User: The target is a BlaI/MecI/CopY family transcriptional regulator from Streptomyces.

Target sequence: MRGRQERPRRRGQGELETQVLSVLREAPGPVDTEWVRERLGGPLAYTTVITVLTRLLAKGVVTREKEGRSFVWTAAADEARLAALRMRRVLDGESDREAVLAGFVAELSPDDEQVLRELLRQAEEPEG

Starting minibinder: MRPYAEILAYYHRNGQRDKFFSFFIKSINESDDDVFLAFMADAFDALENYGPDSKEFKAVKKQ

Predicted complex (target, then binder):
């Protein structure tokens, strides 16, 4: 129906995660949250940046290490995990996830199809 | 994890911004559990963007 208010405020979450990853990939080594915030520019609150870093940590895309009483952050070195996160983001950004997956499967090479089939079989047997 | 969301909501609802932020930061600093970390980030964002009585925050608490 009609009459609802427009709410364009949701823009930027996936974009900010991408920006944080980009900043961390260019970092000269482990960096603290404030370093990341300063590199992102603009009027970003500290808590906004740490929340994004925490999401990336939960996804396995960044790691952190305790240094004194605070943490330093690094982009995960595992390119496969980074690629898997990008794939997840594509799926999460689409309302019709089944259509996206169907298209992805249709474009698989025969070698990749066989690898995927074997991985799905293995995932079905964690325990009985 | 639901008790943590309720504490965040309490501080948010009462306007206790310093306690809201410090509880969030302390909680994520003390855990390496991916499920907990994702939950806390979702709860914090739902409270900041939509508030403690929103459908978005209620959905997070059902996790």
């Amino acid at each position: 129906m009609r009459g609802r208010q427009e709410r364009p405020r949701r823009r930027g979450q996936g974009e900010l995660e991408t920006q944080v990853l980009s900043v961390l990939r260019e970092a000269p080594g482990p960096v603290d949250t404030e370093w990341v915030r300063e590199r992102l520019g603009g009027p970003l609150a500290y808590t906004t940046v740490i929340t994004v870093l925490t999401r990336l940590l939960a996804k396995g895309v960044v790691t952190r290490e305790k240094e004194g009483r605070s943490f330093v952050w690094t982009a995960a070195a595992d390119e496969a995990r980074l690629a898997a996160l990008r794939m997840r983001r594509v799926l999460d950004g689409e309302s019709d996830r089944e259509a996206v997956l169907a298209g992805f499967v249709a474009e698989l090479s025969p070698d990749d199809e066989q690898v995927l089939r074997e991985l799905l079989r293995q995932a079905e047997e964690p325990e009985g | 994890m639901r008790p943590y969301a309720e504490i965040l909501a309490y501080y948010h609802r009462n306007g206790q911004r310093d306690k809201f932020f410090s509880f969030f930061i302390k909680s994520i600093n003390e855990s390496d559990d991916d499920v907990f970390l994702a939950f806390m980030a979702d709860a914090f964002d739902a409270l900041e963007n939509y508030g403690p009585d929103s459908k978005e925050f209620k959905a997070v608490k059902k996790q």

Model: All structures and effects described here are computed, not measured by experiment.

User: Binder Ala38, in helix 3, only grazes target Ala58. Should p.Ala38Met be avoided?

Model: No, it boosts predicted binding, and this candidate becomes the template for further replacements. Met38 rests against target Arg55, Ala58 and Lys59, so its long, flexible side chain probably covers surface that alanine cannot reach.

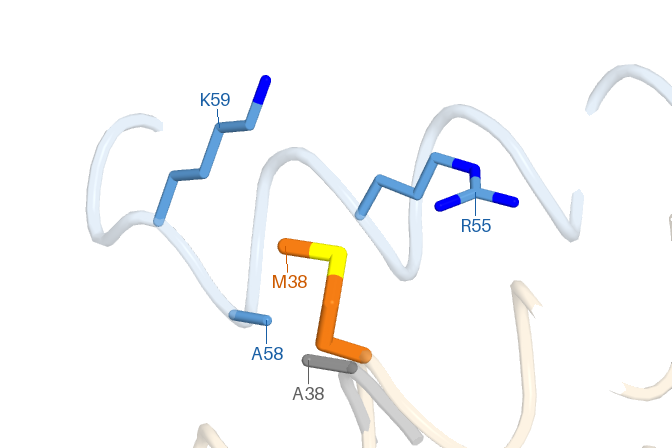
The p.Ala38Met site, with the old side chain gray, the new one orange, and target Arg55, Ala58 and Lys59 blue. In every panel, a dashed line is a polar contact in that particular model; the text follows the consensus of the predictions, so the two can differ.

User: Binder Asp42, in helix 3, forms a salt bridge with target Arg55. Following p.Asp42Gln, how does the candidate compare with the template?

Model: It is predicted to bind far worse, and the template stays. No reliable pose emerges, but glutamine is uncharged, so losing the salt bridge is a likely cause.

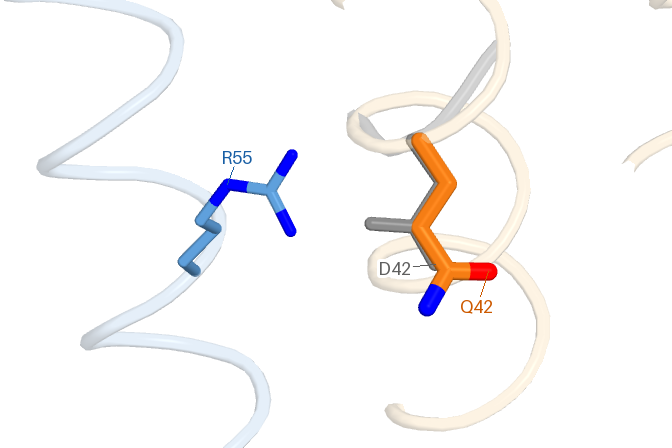
The p.Asp42Gln candidate laid onto the template's pose beside target Arg55.

User: Binder Met38 lies against target Arg55, Ala58 and Lys59. Does p.Met38Phe disrupt the association?

Model: Yes, the modelled association is severely disrupted, so Met38 is kept. The candidate cannot be placed with confidence. A rigid ring may not fit where methionine can bend.

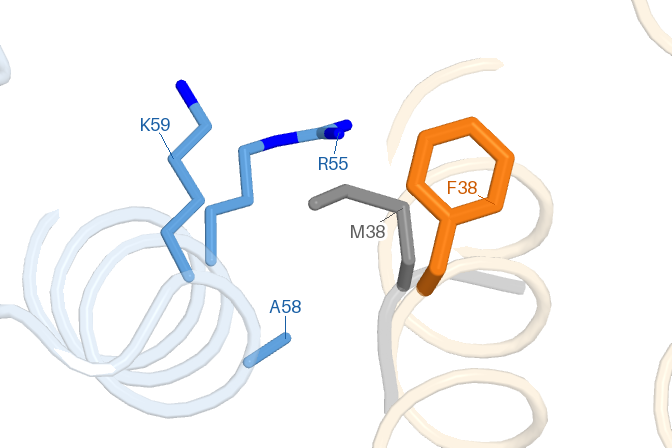
The p.Met38Phe replacement overlaid on the template's pose, with target Arg55, Ala58 and Lys59.

User: Binder Ala41, in helix 3, touches target Arg55 and makes a backbone hydrogen bond to it. Can the p.Ala41Leu candidate out-bind the template?

Model: No, it is predicted to fall far short. Leu41 reaches target Thr51, Thr54 and Arg55, but the hydrogen bond is gone. The added bulk probably prevents the close approach that alanine allows.

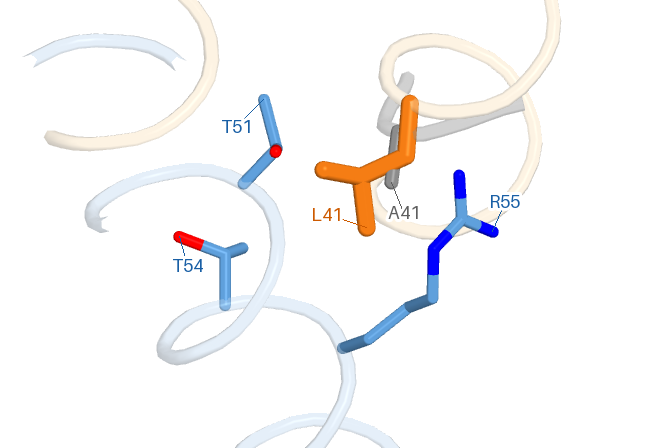
A close-up of p.Ala41Leu with target Thr51, Thr54 and Arg55.

User: Binder Leu37, in helix 3, nestles against target Thr54 and Leu57. I'm deciding whether to order p.Leu37Phe. Does it bind better or worse than the template?

Model: Worse; computed binding drops sharply. With no dependable pose, the new contacts are unknown, though the space that holds leucine may be too tight for an aromatic ring.

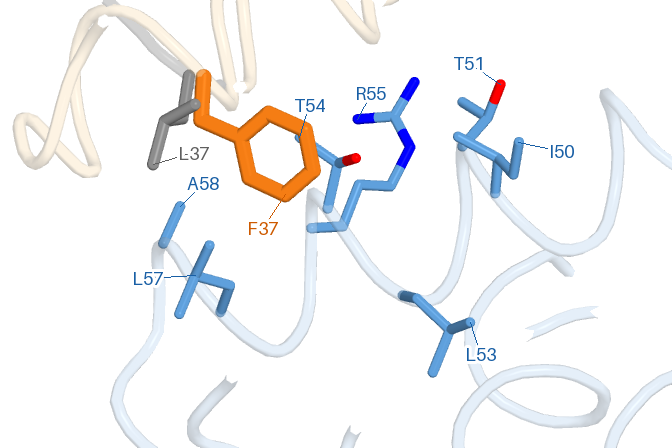
The p.Leu37Phe candidate on the template's pose, among target residues including Thr54 and Leu57.

User: Binder Asp34, near the start of helix 3, contacts target Ala58. Does p.Asp34Phe do anything to binding at all?

Model: Yes, it greatly weakens predicted binding and leaves the pose uncertain. Aspartate suits the first turn of a helix, whereas phenylalanine may both lose that advantage and crowd the target.

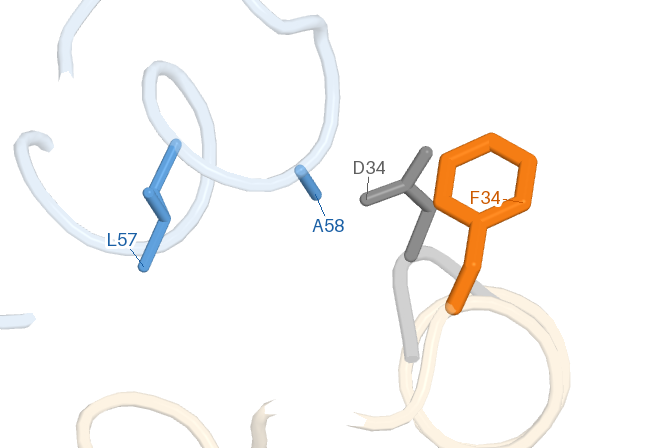
The p.Asp34Phe replacement laid onto the template's pose near target Leu57 and Ala58.

User: The template still pairs its Asp42 with target Arg55. Should p.Asp42Glu be avoided?

Model: Yes, predicted binding drops, though less than with glutamine. Glu42 keeps the charge but only brushes target Arg55. The extra methylene seems to carry the carboxylate out of position for the salt bridge.

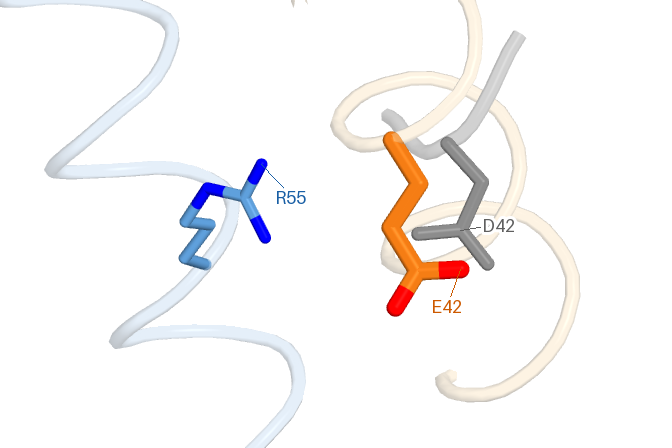
A close-up of p.Asp42Glu beside target Arg55.

User: Binder Ile28, in helix 2, touches target Thr54 and makes a backbone hydrogen bond to target Arg64. How does binding compare after p.Ile28Val?

Model: It is expected to be comparable, so the template keeps isoleucine. Val28 preserves both contacts, which suggests that a slightly smaller aliphatic side chain is enough.

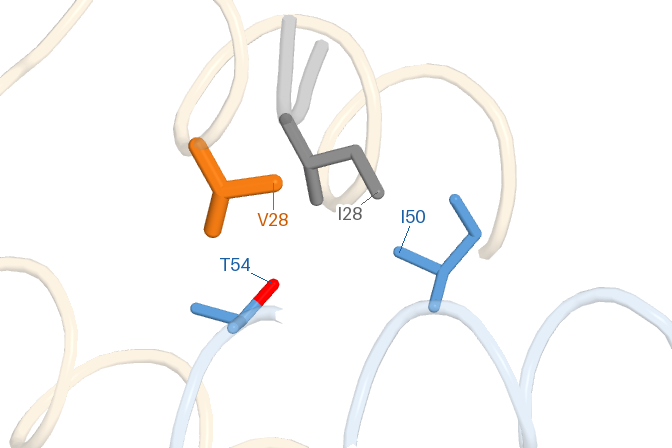
The p.Ile28Val site with target Ile50 and Thr54.

User: Binder Ile25, also in helix 2, leans on target Ile50. Does p.Ile25Ser disrupt the association?

Model: Yes, the predicted association suffers badly. Ser25 makes no lasting contact with the target. A small polar side chain presumably gives up hydrophobic packing and may also support the helix less well.

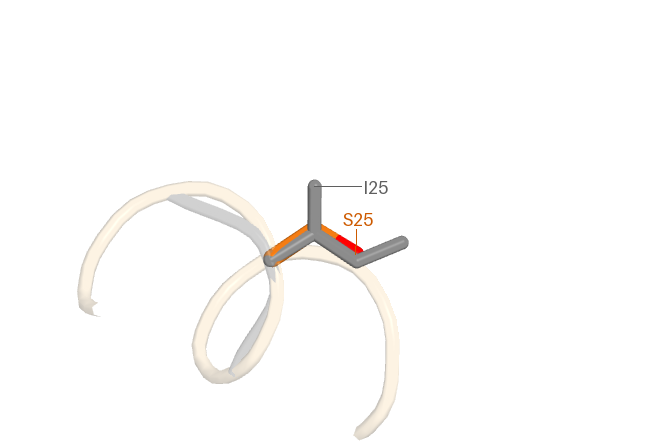
The p.Ile25Ser site, with the template laid onto the candidate's pose.

User: Binder Ile28 meets target Thr54 and, through a backbone hydrogen bond, target Arg64. Can p.Ile28Glu out-bind the template?

Model: No, its computed binding falls far short, with no trustworthy pose. Burying a charge where a nonpolar side chain sits is probably costly, even with the target's arginine nearby.

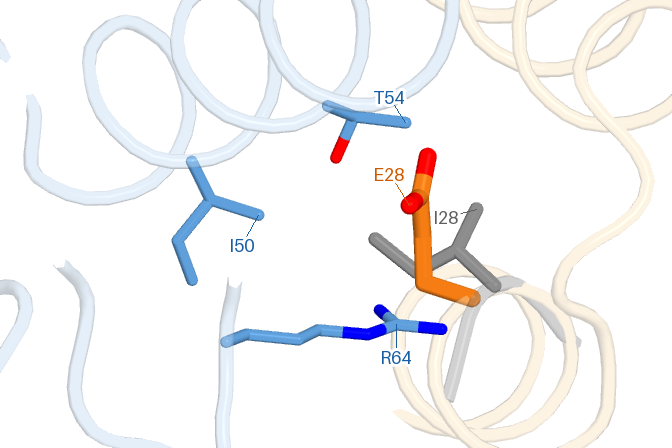
The p.Ile28Glu candidate on the template's pose, with target Ile50, Thr54 and Arg64.

User: Binder Asp34 sits against target Ala58. If I order p.Asp34Pro, should I expect better or worse binding?

Model: Better; predicted binding improves, and Pro34 joins Met38 in the template. It touches the same target Ala58, so the contacts alone do not explain the gain. Proline often fits a helix's first turn and may steady helix 3.

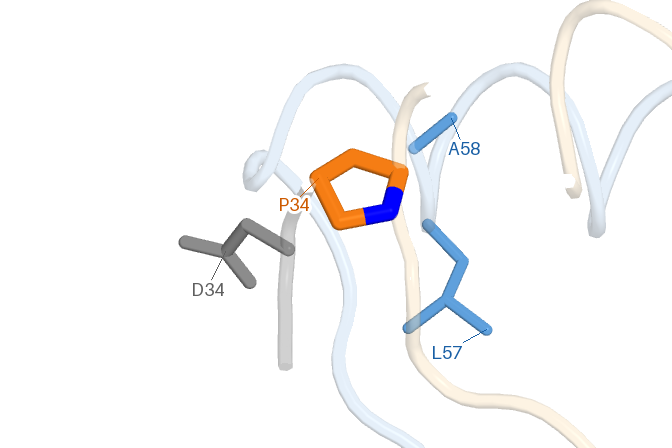
A close-up of p.Asp34Pro with target Leu57 and Ala58.

User: Binder Phe44, in helix 3, rests on target Thr47. Does p.Phe44Met do anything to binding?

Model: Not really, it is predicted to be neutral, and Phe44 stays. Met44 contacts target Thr51 instead, apparently trading one packing contact for another of similar worth.

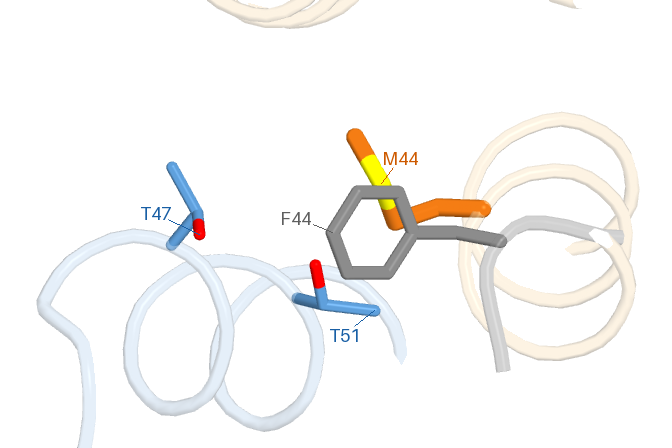
The p.Phe44Met site with target Thr47 and Thr51.

User: Binder Pro34 now lies against target Ala58. Should p.Pro34Ile be avoided?

Model: Yes, modelled binding drops steeply, and the pose is unresolved. Being nonpolar is evidently not enough here; isoleucine's branched side chain may suit the start of the helix poorly.

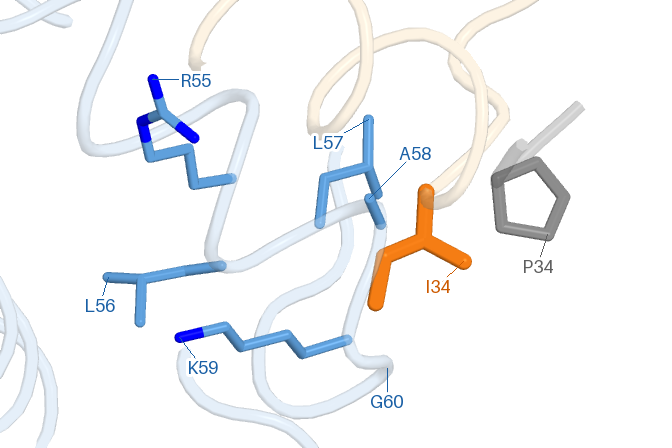
The p.Pro34Ile candidate on the template's pose, beside target Arg55 through Gly60.

User: Binder Ile28 retains its contact with target Thr54 and its backbone bond to target Arg64. Following p.Ile28His, how does the candidate compare?

Model: It is predicted to bind much worse than the template. Its placement is too uncertain to assign contacts, but a flat, polar ring is probably a poor substitute for an aliphatic side chain.

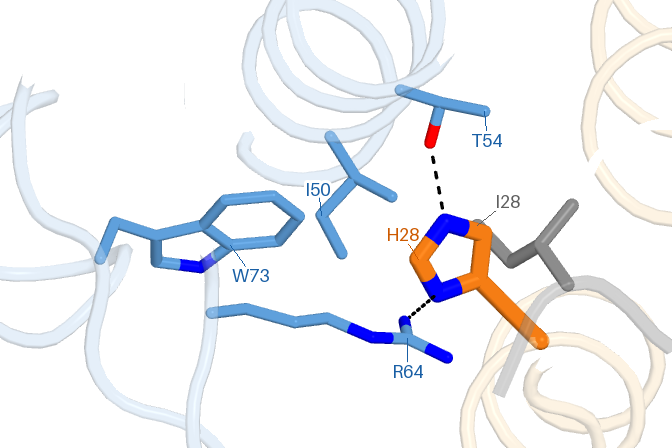
A close-up of p.Ile28His with target Ile50, Thr54, Arg64 and Trp73.

User: Does p.Pro34Tyr, replacing the binder proline that touches target Ala58, disrupt the association?

Model: Yes, the computed association is heavily disrupted, and no convincing pose appears. Together with phenylalanine and isoleucine, this suggests that the position tolerates bulky side chains badly.

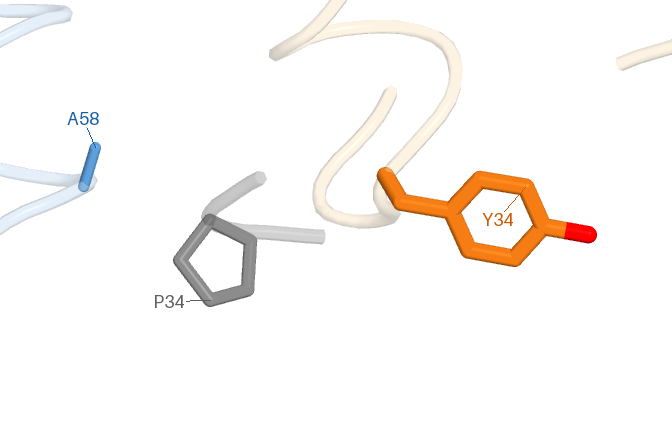
The p.Pro34Tyr replacement overlaid on the template's pose near target Ala58.

User: Binder Phe24, in helix 2, presses against target Thr51. Can the p.Phe24Tyr candidate out-bind the template?

Model: Yes, it is predicted to, and it becomes the template. Tyr24 hydrogen-bonds to target Thr51, while binder Ile28 gains a contact with target Ile50. The added hydroxyl likely gives the threonine a polar partner without sacrificing the ring.

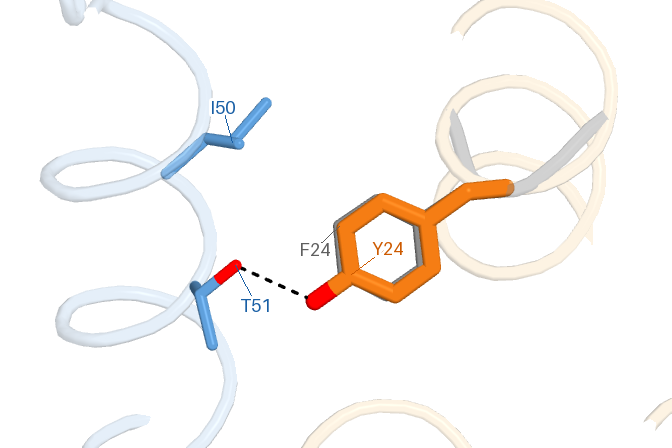
The p.Phe24Tyr site with target Ile50 and Thr51.

User: Binder Ile28 now touches target Ile50 and Thr54, with its backbone bond to target Arg64 intact. I'm considering ordering p.Ile28Leu. Does it bind better or worse?

Model: Neither, predicted binding is about the same, so Ile28 stays. Leu28 keeps the contacts with target Thr54 and Arg64 but loses target Ile50, which suggests that this contact contributes little.

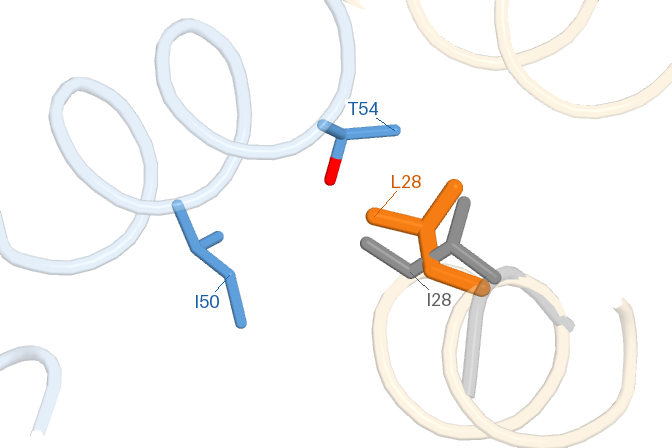
A close-up of p.Ile28Leu with target Ile50 and Thr54.

User: Binder Ala41 sits against target Arg55 and shares a backbone hydrogen bond with it. Does p.Ala41Asp affect binding at all?

Model: Yes, it weakens predicted binding drastically, leaving no reliable pose. Although aspartate could in principle pair with arginine, this result and the leucine one both point to a site with room only for something small.

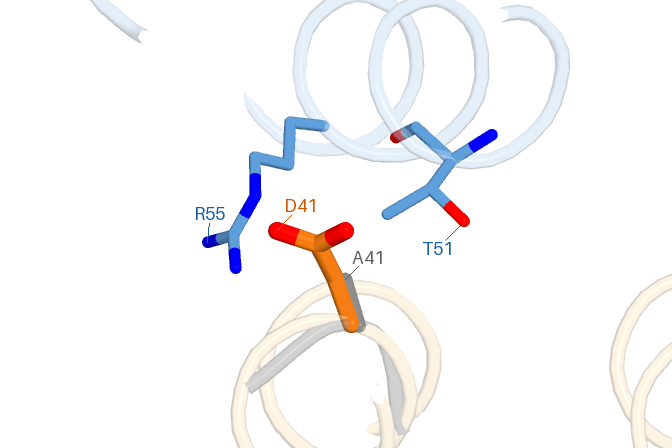
The p.Ala41Asp candidate on the template's pose, with target Thr51 and Arg55.

User: Which candidate ranks highest overall?

Model: The one carrying p.Phe24Tyr, p.Asp34Pro and p.Ala38Met. It is predicted to bind far better than the starting minibinder, with a confidently modelled interface.

Its sequence: MRPYAEILAYYHRNGQRDKFFSFYIKSINESDDPVFLMFMADAFDALENYGPDSKEFKAVKKQ

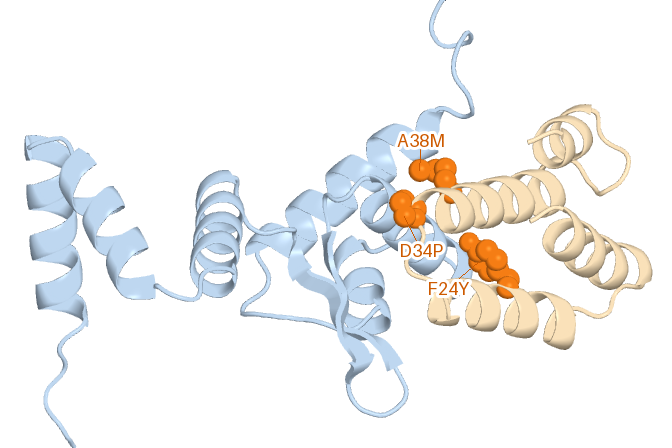
The whole complex, with the target pale blue, the binder pale orange, and binder Tyr24, Pro34 and Met38 as orange spheres.

User: What does this target want from a binder?

Model: The predictions favor two binder helices covering the target's helical surface from Tyr46 to Lys59. Binder helix 3 surrounds target Arg55 with flexible Met38, small Ala41 and salt bridges from Asp42 and Asp45. At position 42, both charge and length appear to matter. Proline is the best residue tried at 34, and leucine is preferred to phenylalanine at 37, while 44 accepts phenylalanine or methionine.

On binder helix 2, they favor a hydrogen-bonding tyrosine at 24, hydrophobic isoleucine at 25, and isoleucine, valine or leucine at 28. Binder Phe21 and Asn29 touch target Thr47 and Phe71, respectively, and binder loop residues Ser31 and Asp32 engage target Arg64. No candidate varies these or binder Asp45, so their importance is untested.

The predictions argue against bulky side chains at binder positions 34 and 41, phenylalanine at 37 or 38, polar or charged residues at 25 and 28, aspartate at 41, and lengthening or neutralizing Asp42.